Nanobody changes against a Christensenella RelE/ParE family toxin

The starting design was a 115-residue nanobody (VHH) that sat with its CDR2 loop against helices and a neighboring strand of the target, a type II toxin-antitoxin system RelE/ParE family toxin from Christensenella. All structures and binding outcomes here were computed predictions, not measurements.

Target sequence: MGYKVRLTESARKDLRGIGDYIYFDLKEPETSRDIVQGILDSAEALRETPARHEFIDNKVLAKMGVRKQYYKNYVVFYRIIETALEVQIFAILHMRVDAKAVLIKRLK

Starting design: QVQLQESGGGLVQAGGSLRLSCAVSGIPFSRTHSYWYRQAPGKQRELVAIIYILGFTLYADSAKGRFTISRDNTKNTVYLQMDNLKPEDTAVYYCNAKVNGVSYWGQGTQVTVSS

Folding the sequences together gives this model.
């Protein structure tokens, strides 16, 4: 039995921005495609064992069920929605970004 | 055995439309990233569009606003809807699928746009 993986609109915008920055600003189209693909492959793999990865360090966010998974210099933030058997990805941020304010805002 | 079979190419007047299809078998289609490339005579093969898993898409500048990539998981098929075709769109169009780091290619379908 596996979960379904879904990106929220905010997470889709995050990924678009990451891809566009690498493609257009850094002028590395192949790297952009590889990074986007790798993030999406990493996200899809969560359907198998979504509870295997650690909770975020922040205690309030961890109690809200926020988990994280790394892909290279990027962090995929997600929750497990047990009633829908869904892994909800709601943020994808560069590891240097201070994520706390972003994550709190997106959770409601 | 992995197979990618393109179809839907042909001759069309400038301003017209075509829909290309790529039937995919022998791989787990739901985990497959799909690409359309094209190659005109004497030119290098170029990316046209990507549809990644989870419904994320990317278009080359030449395709934006005119072409739409989509997929049907019940038919294991990737589509390229091409609208407002121009003579410079004349090329062999190739379907490409990528899964677990491995790329698979179709044989191509010819699109010819007459003025």
């Amino acid at each position: 039995m596996g979960y379904k993986v879904r990106l929220t609109e905010s997470a889709r915008k995050d990924l678009r921005g990451i891809g566009d920055y690498i493609y257009f600003d850094l002028k590395e189209p192949e790297t952009s495609r590889d990074i986007v693909q790798g993030i999406l492959d990493s996200a899809e793999a969560l359907r198998e064992t979504p509870a295997r990865h650690e909770f975020i360090d922040n205690k309030v966010l961890a109690k809200m069920g926020v988990r994280k998974q790394y892909y290279k210099n990027y962090v995929v933030f997600y929750r497990i929605i047990e009633t829908a058997l869904e892994v909800q990805i709601f943020a994808i941020l560069h590891m240097r970004v201070d994520a706390k304010a972003v994550l709190i805002k997106r959770l409601k | 055995q992995v197979q990618l079979q393109e179809s839907g190419g042909g001759l069309v007047q400038a301003g017209g439309s075509l829909r290309l299809s790529c039937a995919v078998s022998g791989i787990p289609f739901s985990r497959t990233h799909s690409y359309w490339y094209r190659q005109a005579p004497g030119k290098q093969r170029e990316l046209v569009a990507i549809i990644y898993i989870l419904g994320f898409t990317l278009y080359a500048d030449s395709a934006k606003g005119r072409f739409t990539i989509s997929r049907d998981n019940t038919k294991n098929t990737v589509y390229l809807q091409m609208d407002n075709l121009k003579p410079e769109d004349t090329a062999v169009y190739y379907c490409n699928a990528k899964v677990n780091g491995v790329s698979y290619w179709g044989q191509g379908t010819q699109v010819t746009v007459s003025s």

In CDR2, binder Tyr52, Ile53, Leu54 and Phe56 gathered around target Leu40, covering a hydrophobic patch that also included Val5, Leu7, Leu15 and Val36. The loop's backbone hydrogen-bonded to target Arg12 and Arg16. In CDR1, His33 and Tyr35 hydrogen-bonded to target Asp41 and Gln37, respectively, while binder Leu47 and Ile50 rested against target Arg33. This was the initial working design, and each new design was built on and compared with the working design of the time.

The first design made F56L, where phenylalanine had touched target Leu15, Arg16, Val36 and Leu40. Predicted affinity was essentially unaltered. Leucine kept Leu15 and Leu40 and reached target Arg12, suggesting that a smaller hydrophobic group could cover enough of the patch.

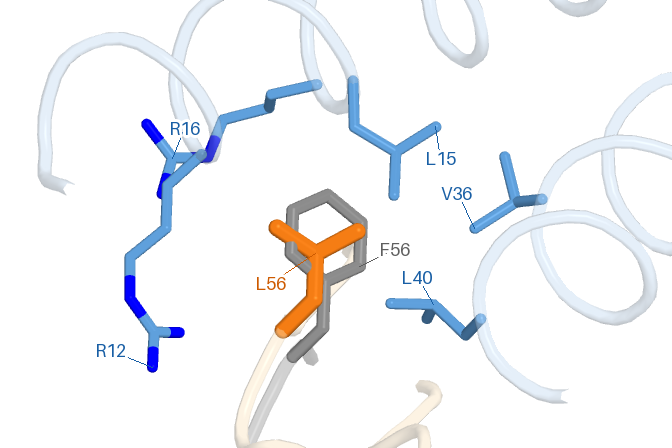
F56L beside target Arg12, Leu15, Arg16, Val36 and Leu40, with the old side chain gray, the new one orange and target residues blue. The close-ups each come from a single predicted structure, whose polar contacts are dashed; a bond that most other predictions lack is treated as absent in the text.

I53F replaced an isoleucine lying against target Leu40 and Glu44. The complex was predicted to form far less readily. It could not be modeled reliably, so a clash from the larger ring was only a possible explanation.

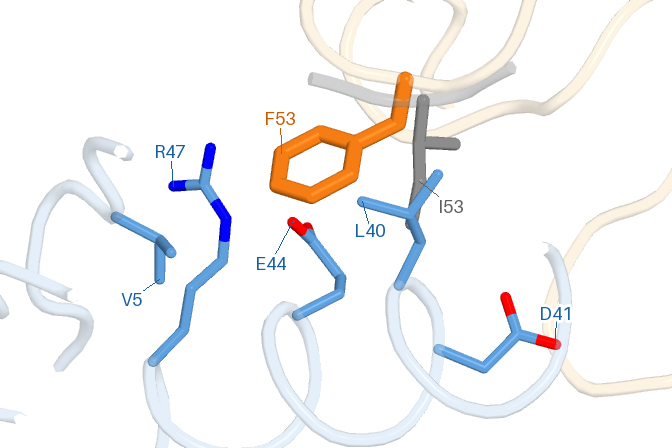
I53F near target Leu40, Asp41 and Glu44.

H33Y changed the histidine that touched target Gln37 and hydrogen-bonded to Asp41. Placed in the working design, it shifted predicted binding unfavorably. Tyrosine retained Gln37 but lost Asp41, and binder Tyr35 lost its hydrogen bond to target Gln37. New contacts elsewhere, with target Arg12, Tyr23 and Arg33, apparently did not repay the lost bonds.

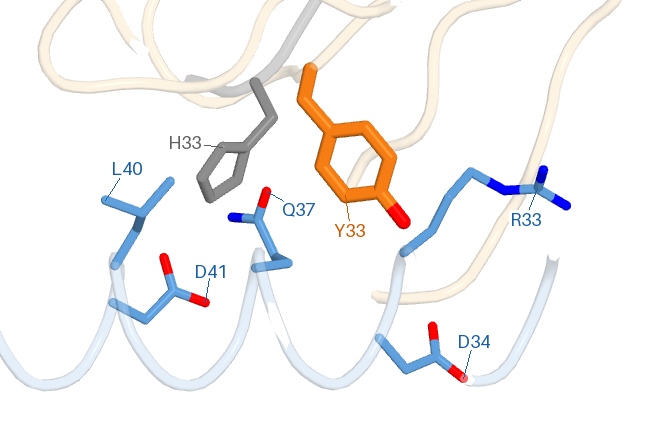
H33Y near target Gln37, Leu40 and Asp41.

F56H exchanged the ring covering target Leu15, Arg16, Val36 and Leu40 for a smaller, polar one. On its own, it appeared binding-neutral in the model. Histidine gave up only Val36, which, as with leucine, seemed a dispensable contact.

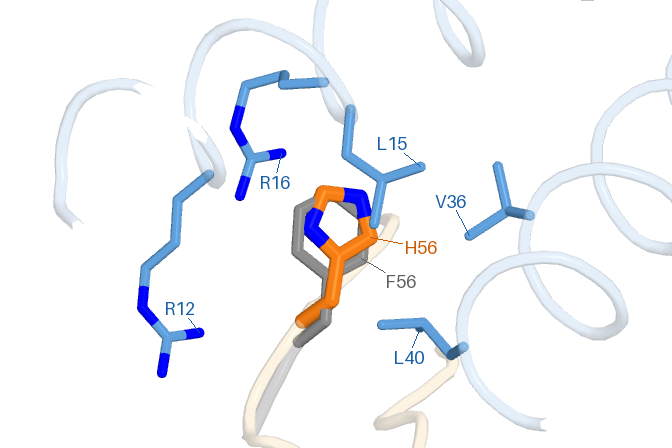
F56H beside target Leu15, Arg16, Val36 and Leu40.

I53V+L54M+G55K+T57N reworked CDR2. Ile53 had touched target Leu40 and Glu44, and Leu54 target Val5, Leu7 and Leu40; Gly55 had grazed target Arg12, and Thr57 had a backbone bond to target Arg16. The set was a loss for predicted binding. Met54 added target Ala43 and Glu44, and the Lys55 backbone bonded to Arg12, but Val53 and Asn57 hardly reached their partners. Looser packing, the lost bond or a positive charge near arginine could each have contributed.

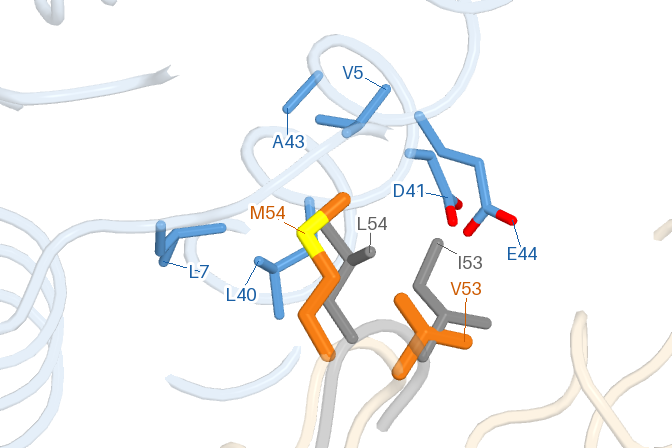
L54M and I53V near target Val5, Leu7, Leu40, Ala43 and Glu44.

Y52F+F56Y+T57I altered the tyrosine against target Val36, Gln37 and Leu40, the phenylalanine on the hydrophobic patch, and the threonine bonded to target Arg16. Predicted affinity was compromised. Phe52 kept the same partners and Tyr56 hydrogen-bonded to the backbone of Arg16, but Ile57 lost its own bond to that residue. No single change could be blamed, and the starting design remained the working design.

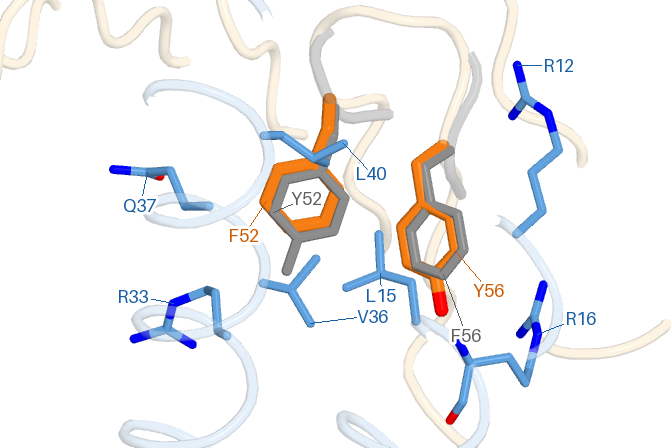
F56Y and Y52F among target Leu15, Arg16, Val36, Gln37 and Leu40.

Y52F alone removed the hydroxyl from the ring against target Val36, Gln37 and Leu40. The complex was predicted to form more readily, and this became the working design. Phenylalanine held those contacts and added target Arg33, while binder Leu58 met target Tyr23. The hydroxyl had made no hydrogen bond to the target, so the ring may have settled better without it.

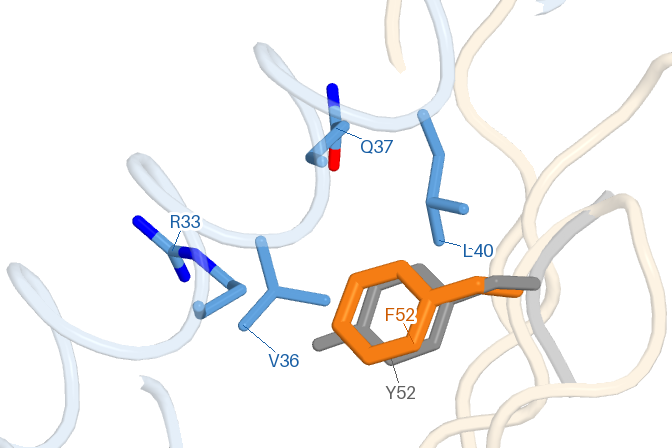
Y52F against target Arg33, Val36, Gln37 and Leu40.

G55D put an aspartate at a CDR2 glycine that now had no lasting target contact. It shifted predicted binding favorably and was carried forward with Y52F. Asp55 only brushed target Arg12, so direct contact explained little. Attraction to the nearby positive charge or a steadier loop may have helped.

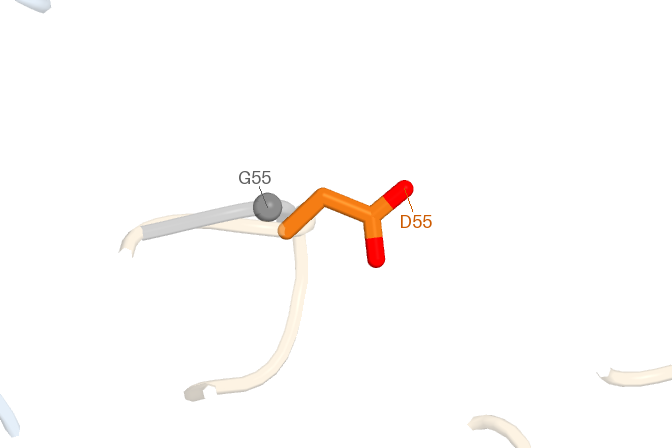
G55D, with no target residue close enough to be drawn.

F52M put a flexible chain in place of the ring touching target Arg33, Val36, Gln37 and Leu40. Taken alone, it appeared to disfavor modeled binding strongly. Target Arg33 lost contact with both this position and binder Tyr35, and binder Leu58 left target Tyr23. A rigid, flat ring probably supported this part of the interface better than methionine could.

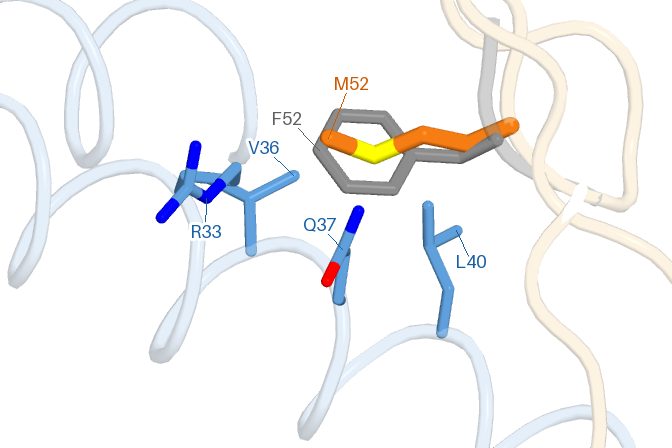
F52M beside target Arg33, Val36, Gln37 and Leu40.

R31F+H33N+L54W replaced an arginine close to the like-charged target Arg47, the histidine bonded to target Asp41, and the leucine on target Val5 and Leu40. It was a large loss for predicted binding. The binder's placement was too uncertain to assign contacts; tryptophan's bulk and the missing histidine were both plausible causes.

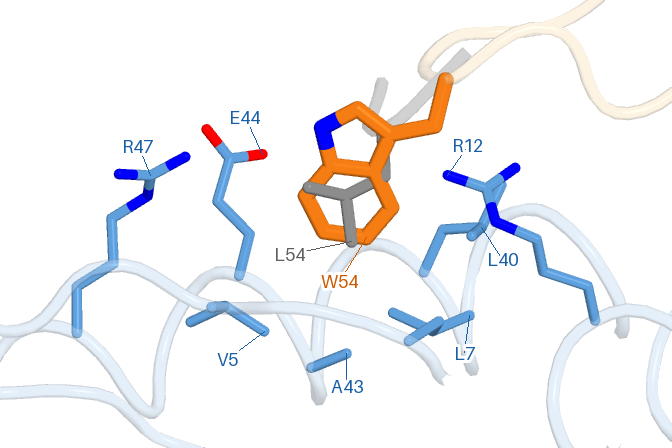
L54W near target Val5, Leu7, Arg12, Leu40 and Glu44.

L54Y enlarged the residue that touched target Val5 and Leu40 and bonded through its backbone to target Arg12. Predicted affinity stayed about the same, and the change was not kept. Tyrosine preserved those contacts, added target Leu7 and hydrogen-bonded to the side chain and backbone of target Glu44, which also formed a salt bridge with binder Arg31. The cost of stripping water from these polar groups may have canceled their benefit.

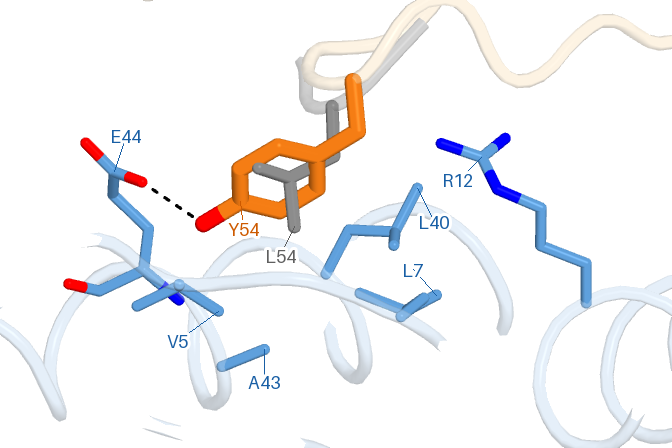
L54Y beside target Val5, Leu7, Arg12, Leu40 and Glu44.

F56W enlarged the ring that now touched target Arg12, Leu15, Arg16, Val36 and Leu40. The complex was expected to form far less readily. Tryptophan lost Arg12, and binder Tyr35 and Phe52 parted from target Arg33, although binder Leu47 gained it. Since smaller residues had been tolerated, the extra bulk may have displaced neighboring contacts.

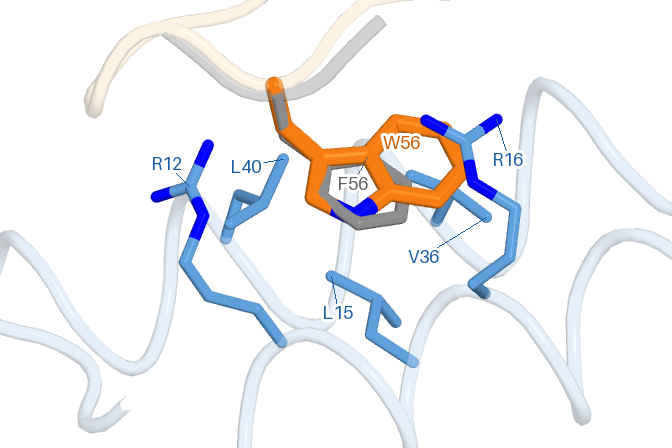
F56W among target Arg12, Leu15, Arg16, Val36 and Leu40.

R31E+L54F+F56L+L58M changed the arginine near target Arg47, the leucine and phenylalanine flanking target Leu40, and the leucine on target Tyr23. Together they left predicted binding about where it was. Glu31 formed a salt bridge with Arg47 but sat near the like-charged target Glu44. Phe54 added target Leu7 and Glu44, Met58 moved to target Ser32, Arg33 and Val36, and Leu56 retained only target Arg12 and Leu15. Gains and losses perhaps balanced, and the working design stood.

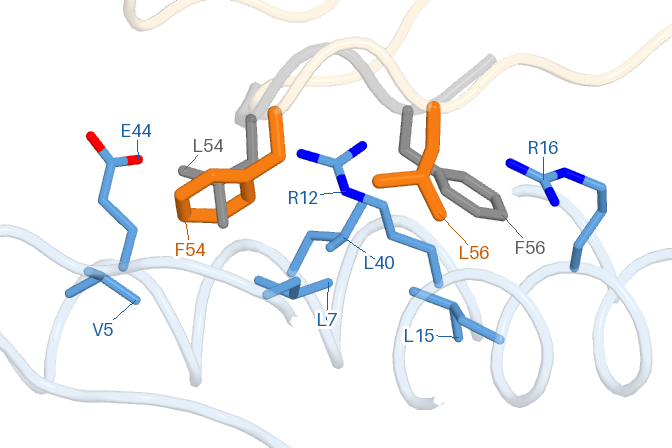
L54F and F56L near target Val5, Leu7, Arg12, Leu15, Leu40 and Glu44.

S34I+F52Y+L58T changed a CDR1 serine without steady target contact, the ring on target Arg33, Val36, Gln37 and Leu40, and the leucine on target Tyr23. As a set, they appeared to favor modeled binding and were carried forward, undoing Y52F. Ile34 had no regular partner either, Tyr52 gave up Arg33, and Thr58 only skimmed target Arg16. The contacts did not explain the gain, nor did the result show that tyrosine itself was better.

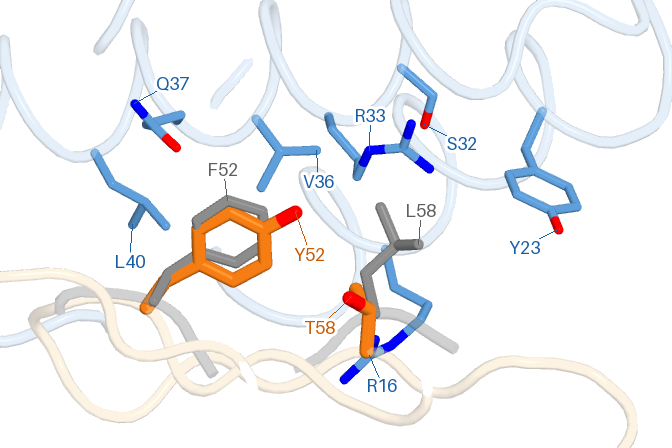
F52Y and L58T near target Arg16, Tyr23, Arg33, Val36, Gln37 and Leu40.

T32S+T57I+V99I+V102G altered CDR1 and CDR3 residues with no persistent target contact, along with the threonine whose backbone bonded to target Arg16. It was a gain for predicted binding and became the working design. Ile57 kept that bond this time, and the others still made no steady contact. An effect on loop shape was possible, but no individual change could be credited.

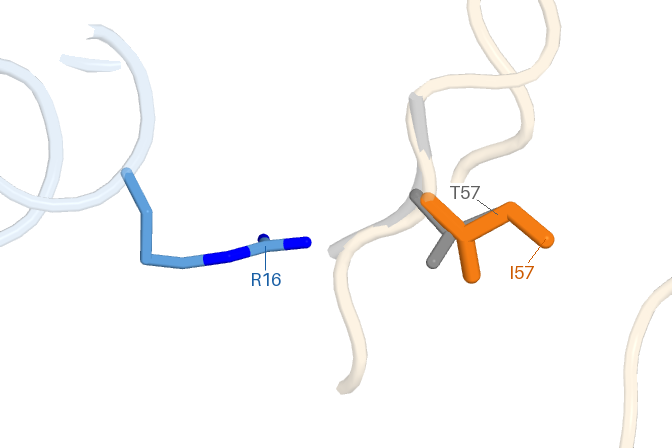
T57I beside target Arg16.

F56W was tried in this new background, where phenylalanine touched target Leu15, Arg16, Val36 and Leu40. Predicted affinity was compromised. Tryptophan kept those contacts and added target Arg12, but binder Leu54 lost target Leu7, again suggesting that the larger ring disturbed its neighbors.

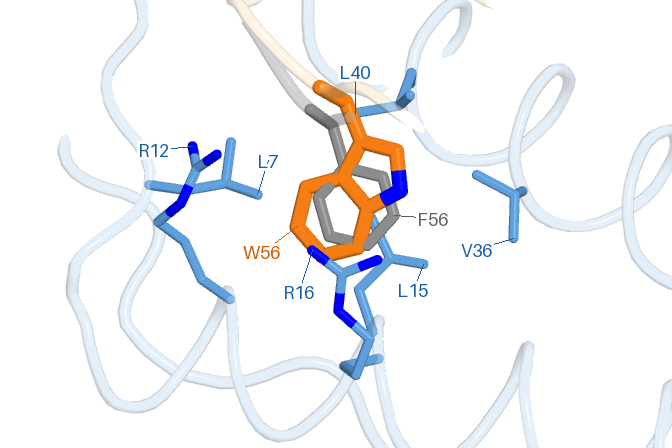
F56W near target Leu7, Arg12, Leu15, Arg16, Val36 and Leu40.

The best design overall carried T32S+S34I+G55D+T57I+L58T+V99I+V102G. It was predicted to bind far better than the start, with a confidently modeled interface that retained the original central side chains.

Final design: QVQLQESGGGLVQAGGSLRLSCAVSGIPFSRSHIYWYRQAPGKQRELVAIIYILDFITYADSAKGRFTISRDNTKNTVYLQMDNLKPEDTAVYYCNAKINGGSYWGQGTQVTVSS

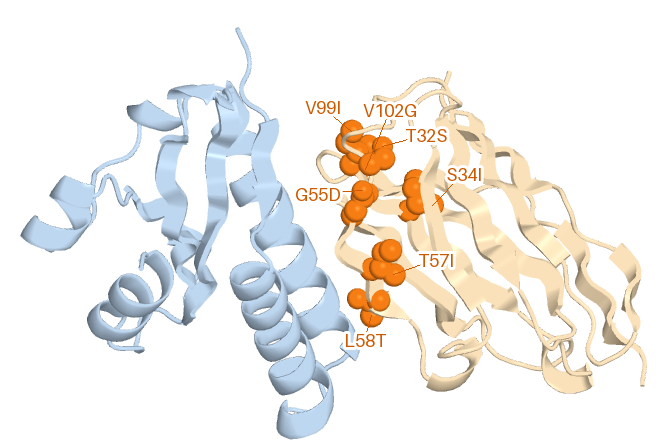
The whole final complex, with the target pale blue, the binder pale orange and side chains that differ from the start as orange spheres.

Against this target, the predictions favored a hydrophobic CDR2 fitted around target Leu40. Binder position 52 did best with an aromatic ring, phenylalanine or tyrosine, and 53 with isoleucine. Leucine sufficed at 54, where tyrosine added contacts without benefit, and 56 accepted phenylalanine, leucine or histidine. Around this core, the best design kept hydrogen bonds from binder His33 and Tyr35 to target Asp41 and Gln37, and from the CDR2 backbone to target Arg12 and Arg16. The predicted gains that lasted came from aspartate at binder position 55 and from grouped changes mostly outside the core. The predictions argued against tyrosine at binder position 33, methionine at 52, phenylalanine at 53 and tryptophan at 56.